Engineer: The target is a DUF6455 domain-containing protein from Rhodobacterales.

Target sequence: MPIDFSVRPLGDPMHHFWLAQSMAKATGVDLVGAMQGGRIAQQDWADMITHCRGCAWAEGCAHWLDAQESGMADVPSDCVNAAVFTGLKT

Starting nanobody, numbered sequentially: QVQLQESGGGLVQAGGSLRLSCAASGNIDSLFQAGWYRQAPGKEREFVAGIFSRITSYADSVKGRFTISRDNAKNTVYLQMNSLKPEDTAVYYCAAAFRGSRFLYWGQGTQVTVSS

Co-folded model of the target and the binder:
Amino acid sequence: MPIDFSVRPLGDPMHHFWLAQSMAKATGVDLVGAMQGGRIAQQDWADMITHCRGCAWAEGCAHWLDAQESGMADVPSDCVNAAVFTGLKT
Amino acid sequence: QVQLQESGGGLVQAGGSLRLSCAASGNIDSLFQAGWYRQAPGKEREFVAGIFSRITSYADSVKGRFTISRDNAKNTVYLQMNSLKPEDTAVYYCAAAFRGSRFLYWGQGTQVTVSS
Repeated sequence: MPIDFSVRPLGDPMHHFWLAQSMAKATGVDLVGAMQGGRIAQQDWADMITHCRGCAWAEGCAHWLDAQESGMADVPSDCVNAAVFTGLKT
Repeated sequence: QVQLQESGGGLVQAGGSLRLSCAASGNIDSLFQAGWYRQAPGKEREFVAGIFSRITSYADSVKGRFTISRDNAKNTVYLQMNSLKPEDTAVYYCAAAFRGSRFLYWGQGTQVTVSS
């Protein structure tokens, strides 16, 4: 198959939408409140999903999320959106 | 096609200061998010500081001592490191994502060594 290993295909949009929403829930980020307060715009959310779809750690992310029981986890450093999620917790 | 170039690392005595820079070049749109990470020998890479929009965040170990900032006109991200301690010794990496790009880009890393 002519897949260029220097350019990885983007992951499934619905799966990564779920991963990003689950990361917010697991780490205590209130996405609705952040949008209502103007801390993120809908375009920022769309960009976050696009970057998540390009993440090489997607399978590890899903496994990590499955192990979480509360919304008090620290944002994993492996998350491509770590700067955003960490910023929104403060 | 996007390159991040770190600079400003070096050897410094405890209590001293350094300013790290991360300059982005290439065919880039506006910065979406950026962060500084560090990895000491035998340890996992850890988040140090992040910037997204006007929001900054910091690891507990560096709060009050480090400041992240950016200059959008120069596509450059900075980390001002004050009151340095030996435990801050690590390779520091910048990472950034840009609007219209699907990747998080990483710099090559710059060594910071804090002697007692």

Analyst: All structures and binding changes here are computational predictions, unconfirmed by measurement.

Engineer: The first step combines F32T in the binder's CDR1 with T56S and S57Q in CDR2. What happens?

Analyst: Predicted affinity decreases sharply, and no reliable binding arrangement emerges. F32 originally lies against target D44, D47, M48, H51 and V84, while S57 meets target T86 and T56 only grazes target T90. Threonine probably covers too little of that first patch, but the three mutations can't be separated.

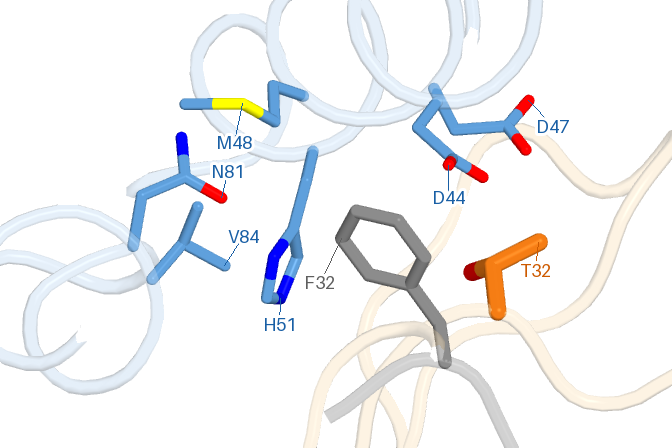
F32T near target D44, D47, M48, H51 and V84, with the old side chain gray, the new one orange and target residues blue. Here and below, any dashes link polar atoms that lie close in one sampled model; the description keeps to bonds found in a majority of the models.

Engineer: What about F32N with the CDR3 mutations A97L and L104V?

Analyst: The combination is computed to be strongly unfavorable, with no dependable pose. In the starting design, A97 rests against target H51 and L104 against target V80. Leucine may crowd the histidine, while asparagine and valine offer less nonpolar surface than the residues they replace.

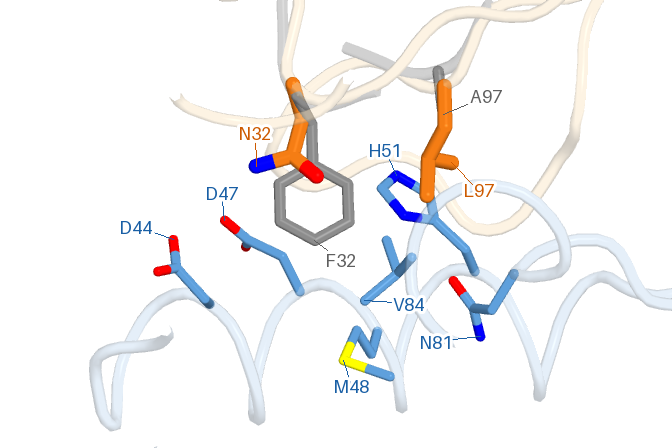
F32N and A97L overlaid on the earlier pose, near target D44, D47, M48, H51 and V84.

Engineer: And R99V alone, in CDR3?

Analyst: Predicted affinity decreases steeply, and the binder's placement becomes uncertain. R99 forms salt bridges with target D44 and D47. Valine is short and uncharged, so it presumably leaves those acids without a partner.

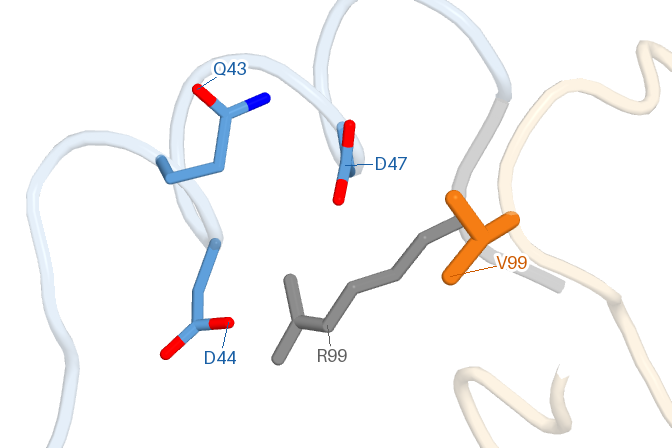
R99V beside target Q43, D44 and D47.

Engineer: How does I55S in CDR2 fare?

Analyst: It is computed to be highly unfavorable, again without a trustworthy pose. I55 sits against target R39 and G87, and a small, polar serine likely cannot fill that space.

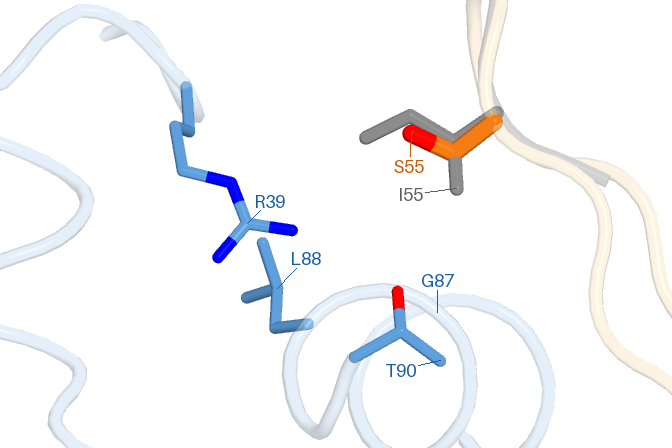
I55S near target R39, G87, L88 and T90.

Engineer: And I55R at the same position?

Analyst: Predicted affinity is essentially unchanged, so isoleucine stays. The arginine still lies against target R39, though this brings two positive charges close. Its long hydrocarbon stem may supply enough contact to offset the repulsion.

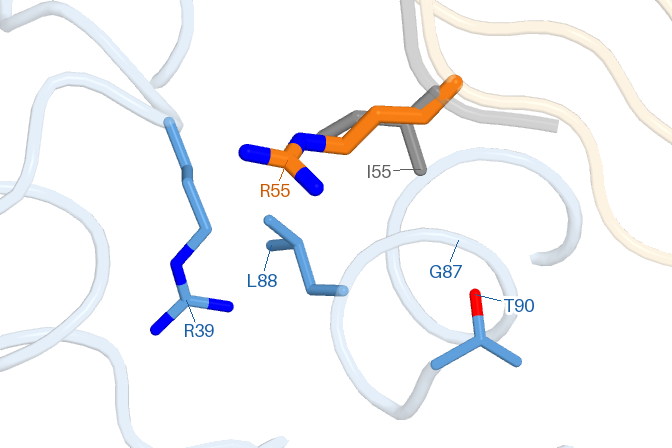
I55R near target R39, G87, L88 and T90.

Engineer: What does Q33M in CDR1 do?

Analyst: Predicted affinity decreases greatly, and no convincing complex forms. Q33 hydrogen bonds to target N81 and the backbone of V80, and touches A83 and V84. Methionine is similar in size but lacks the amide, which suggests those bonds matter more than bulk.

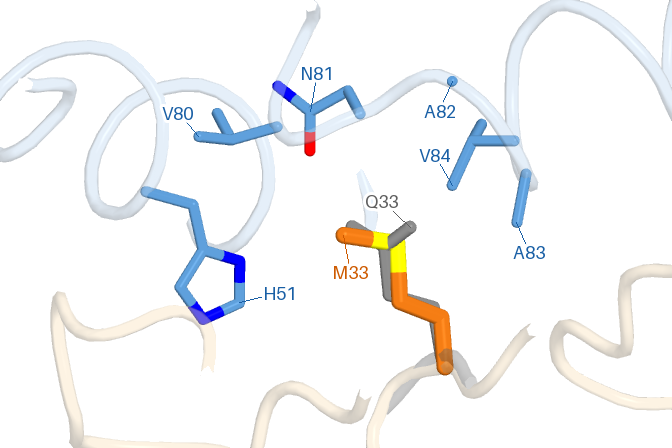
Q33M among target H51, V80, N81, A83 and V84.

Engineer: The next step pairs G50Y and I55K in CDR2 with R102N in CDR3.

Analyst: That set is computed to be very unfavorable and yields no reliable pose. G50 just brushes target A83, possibly leaving no room for tyrosine. Lysine would bring positive charge near target R39. Asparagine may be too short to keep R102's contact with target L10 and its bond to the R8 backbone. Any of these could contribute.

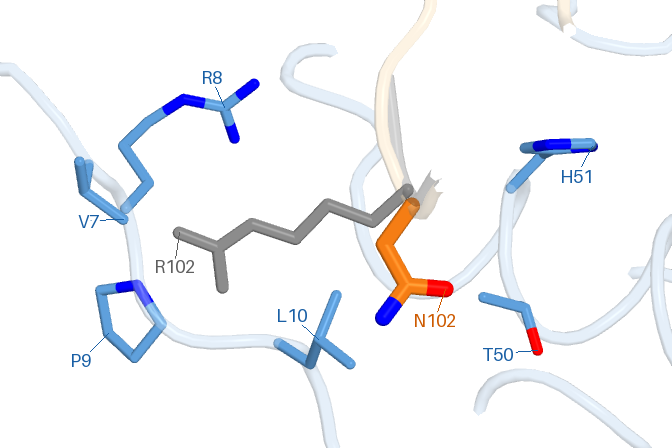
R102N overlaid on the earlier pose, near target R8, L10, T50 and H51.

Engineer: What about A97G in CDR3?

Analyst: Predicted affinity increases, making this the current lead. Without its methyl group, position 97 hardly touches target H51. Binder Q33 now packs against that histidine and hydrogen bonds to it, while giving up target A83, and framework F47 gains contact with target A82. Removing the methyl seems to let the neighbors settle better.

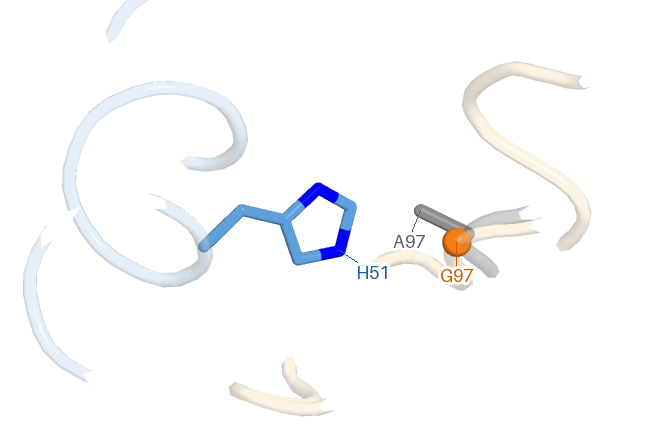
A97G beside target H51.

Engineer: And R102Y on top of that?

Analyst: It is computed to be favorable and joins the current lead. Arginine touches target L10 and G54 and bonds to the R8 backbone, whereas tyrosine lies against L10 and T50. An aromatic ring may suit this partly nonpolar patch well enough to outweigh losing that bond and binder Q33's new contacts with target H51.

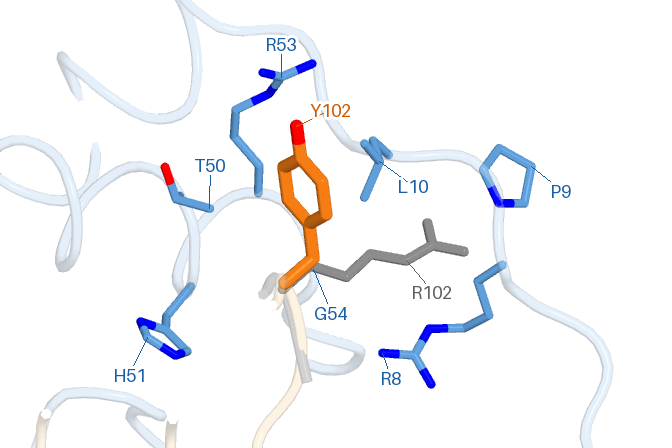
R102Y near target R8, L10, T50 and G54.

Engineer: How about G50Y with F98Y and R99K in CDR3?

Analyst: Predicted affinity decreases drastically, with no settled pose. F98 bonds to target H51 through its backbone, which tyrosine could do too. Lysine keeps R99's charge but may bridge target D44 and D47 less well. Crowding near target A83 by G50Y is again a suspect, though it never appears alone.

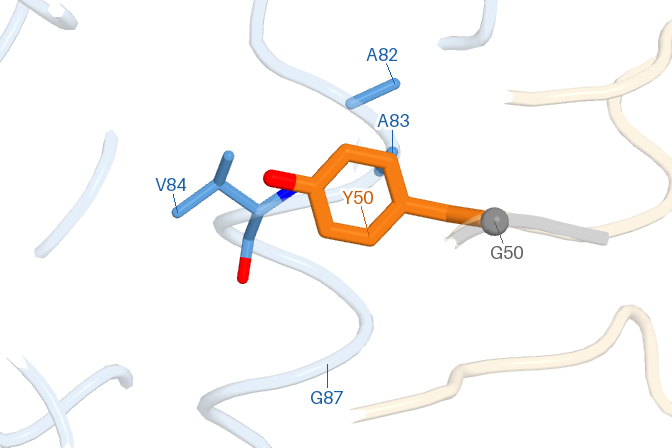
G50Y overlaid on the earlier pose, near target A82, A83, V84 and G87.

Engineer: What comes of D29S and F32I in CDR1 with F103G in CDR3?

Analyst: Predicted affinity increases, and all three enter the current lead. Position 29 has no consistent target contact either way. I32 touches target D47 and H51, where F32 covers D44, D47, M48 and V84. F103 only skims the target, but G103 makes a backbone-to-backbone hydrogen bond with target H51, perhaps because glycine allows a closer approach.

Binder Q33 also regains target H51, and F52 reaches target M48. Some contacts disappear, including binder R99's salt bridge to target D44. This step can't apportion the credit.

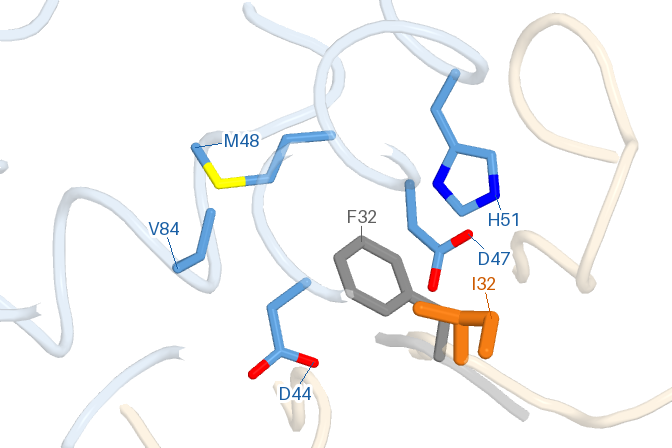
F32I near target D44, D47, M48, H51 and V84.

Engineer: Next come F52L in CDR2, and S101Y and L104F in CDR3.

Analyst: Together they are computed to be strongly unfavorable. L52 keeps target D44, M48 and V84, position 101 remains peripheral, and F104 adds target H51 to its V80 contact. However, binder Q33 loses its packing on target H51 and its bond to the V80 backbone, and F47 loses its bond to target S77. The ring at 104 may displace Q33, but that is only an inference.

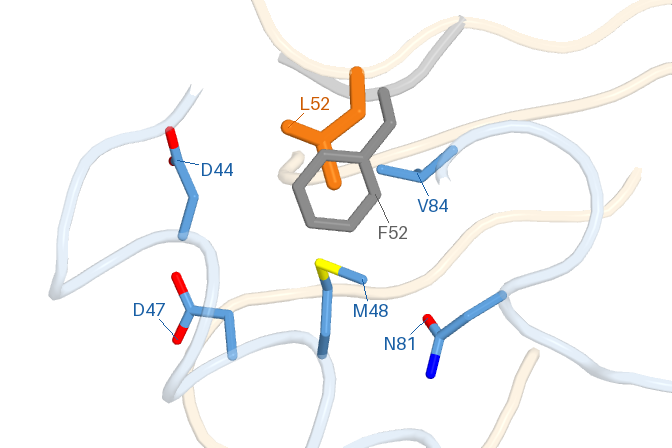
F52L near target D44, D47, M48, N81 and V84.

Engineer: And S101D alone?

Analyst: Predicted affinity holds about level, so serine stays. Either residue only grazes target T50 and H51, which probably explains the tolerance. Binder R54 loses its bond to the target G38 backbone at little apparent cost.

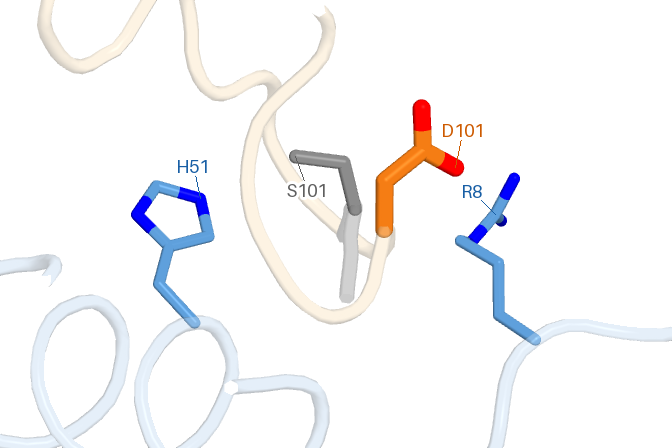
S101D near target R8 and H51.

Engineer: What does I55F do?

Analyst: Predicted affinity decreases. In the current lead, I55 rests on target G87 and L88. Phenylalanine meets target R39 instead, and binder Q33 loses its bond to the target V80 backbone. The rigid ring may fit less readily than isoleucine or a flexible arginine.

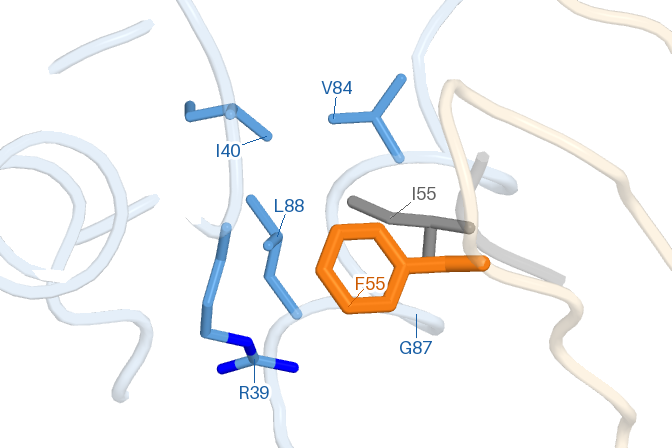
I55F near target R39, I40, G87 and L88.

Engineer: How do Q33E, G50R and S57N fare together?

Analyst: They are computed to be severely unfavorable, with no credible pose. Q33 bonds to target H51, N81 and the V80 backbone, but glutamate cannot donate a hydrogen bond to a backbone carbonyl. Arginine adds bulk beside target A83, and asparagine may disturb S57's bond to that residue's backbone. Their separate effects are unknown.

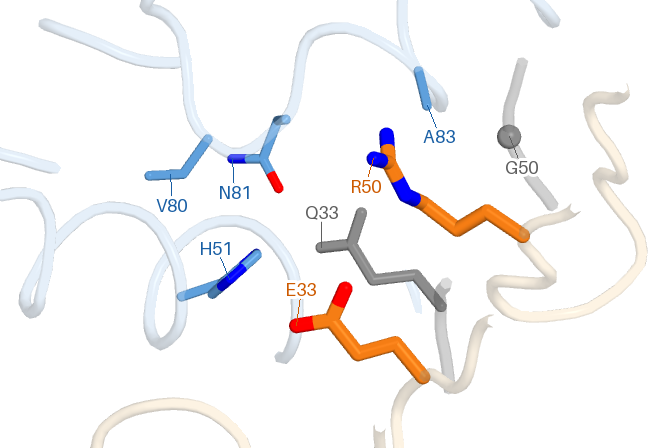
Q33E and G50R near target H51, V80, N81 and A83.

Engineer: What if Y102R restores the arginine?

Analyst: Predicted affinity decreases sharply. Tyrosine now spans target L10, T50 and R53, while arginine keeps only L10 and recovers its bond to the R8 backbone. Binder Q33, S53 and R54 lose hydrogen bonds to target V80, D44 and G38, respectively, and framework E44 nears the like-charged target D78. The ring appears to help position the whole binder.

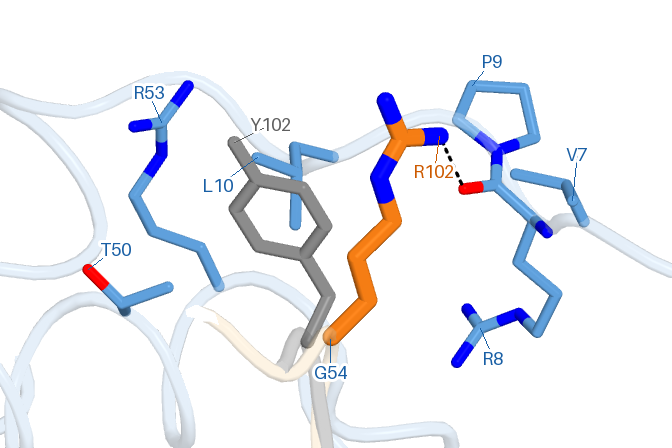
Y102R near target R8, L10, T50 and R53.

Engineer: And restoring phenylalanine with I32F?

Analyst: That is computed to be unfavorable. Phenylalanine touches more of the target, adding D44, M48 and V84. Yet binder F52 loses target M48 while gaining I40, and S53 and R54 lose their bonds to target D44 and G38. In this background, isoleucine is predicted to be better, perhaps because it leaves CDR2 room.

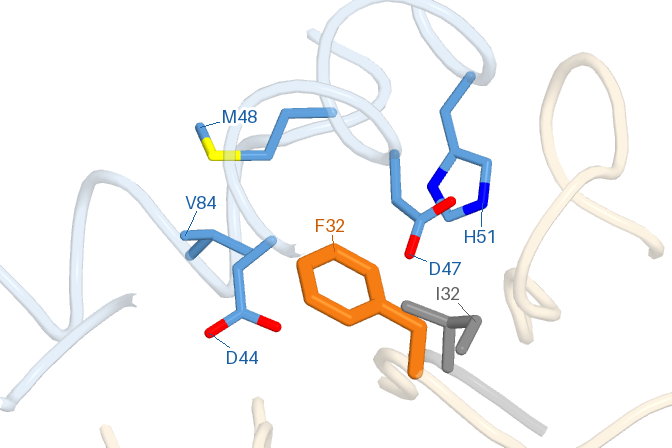
I32F near target D44, D47, M48, H51 and V84.

Engineer: What about S57T in CDR2?

Analyst: Predicted affinity decreases greatly. Serine bonds to the target A83 backbone and touches T86, whereas threonine touches T86 and G87 but loses the bond. Binder Q33 and S53 also lose bonds to target V80 and D44, although S101 gains one to target H51. The extra methyl plausibly shifts a tight fit.

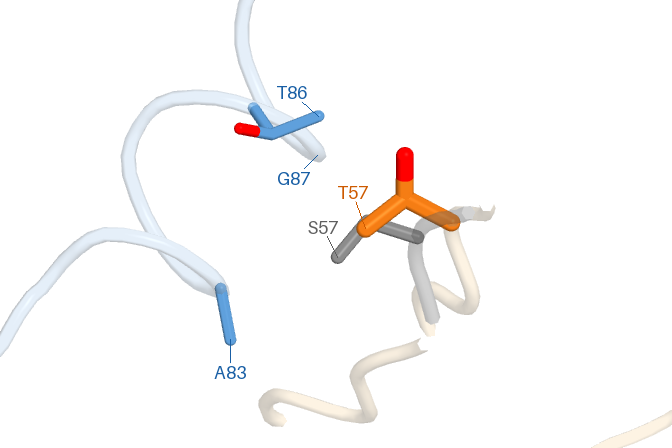
S57T beside target A83, T86 and G87.

Engineer: Which design comes out best overall?

Analyst: The one carrying D29S, F32I, A97G, R102Y and F103G. Its predicted affinity is far above the starting design's, and its interface is modelled with confidence.

Final sequence: QVQLQESGGGLVQAGGSLRLSCAASGNISSLIQAGWYRQAPGKEREFVAGIFSRITSYADSVKGRFTISRDNAKNTVYLQMNSLKPEDTAVYYCAAGFRGSYGLYWGQGTQVTVSS

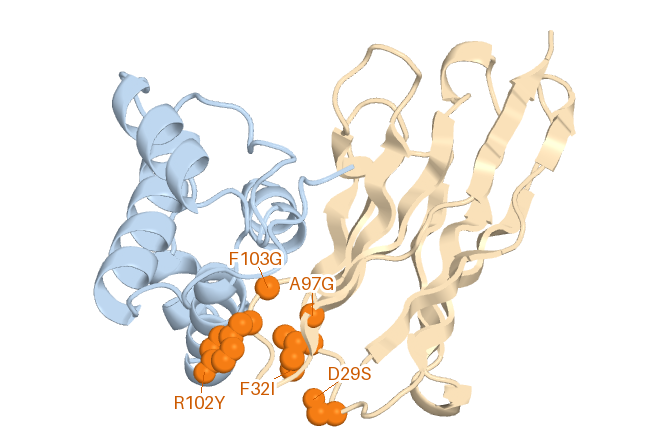
The final complex, with the target pale blue, the binder pale orange and side chains that differ from the start as orange spheres.

Engineer: So what does this target want from a binder?

Analyst: The predictions favor a close fit around target H51, with glutamine at binder position 33 bonding to it and to target V80 and N81. Glycine at 97 appears to make room, while the backbones of F98 and G103 bond to the histidine too. They also favor compact isoleucine at 32, arginine at 99 facing target D47, tyrosine at 102 across target L10, T50 and R53, and serine at 57 against target A83. Position 55 takes isoleucine, though arginine is tolerated in the starting design. Binder F47, F52 and L104 supply nonpolar contact, and R45 pairs with target D78, but none is varied alone.

The predictions argue against removing the amide at 33 or the charge at 99, against serine or phenylalanine at 55, and against threonine at 57. Bulk at 50 is suspect, though only from combined mutations. Above all, they disfavor side chains that gain contacts of their own while costing their neighbors hydrogen bonds.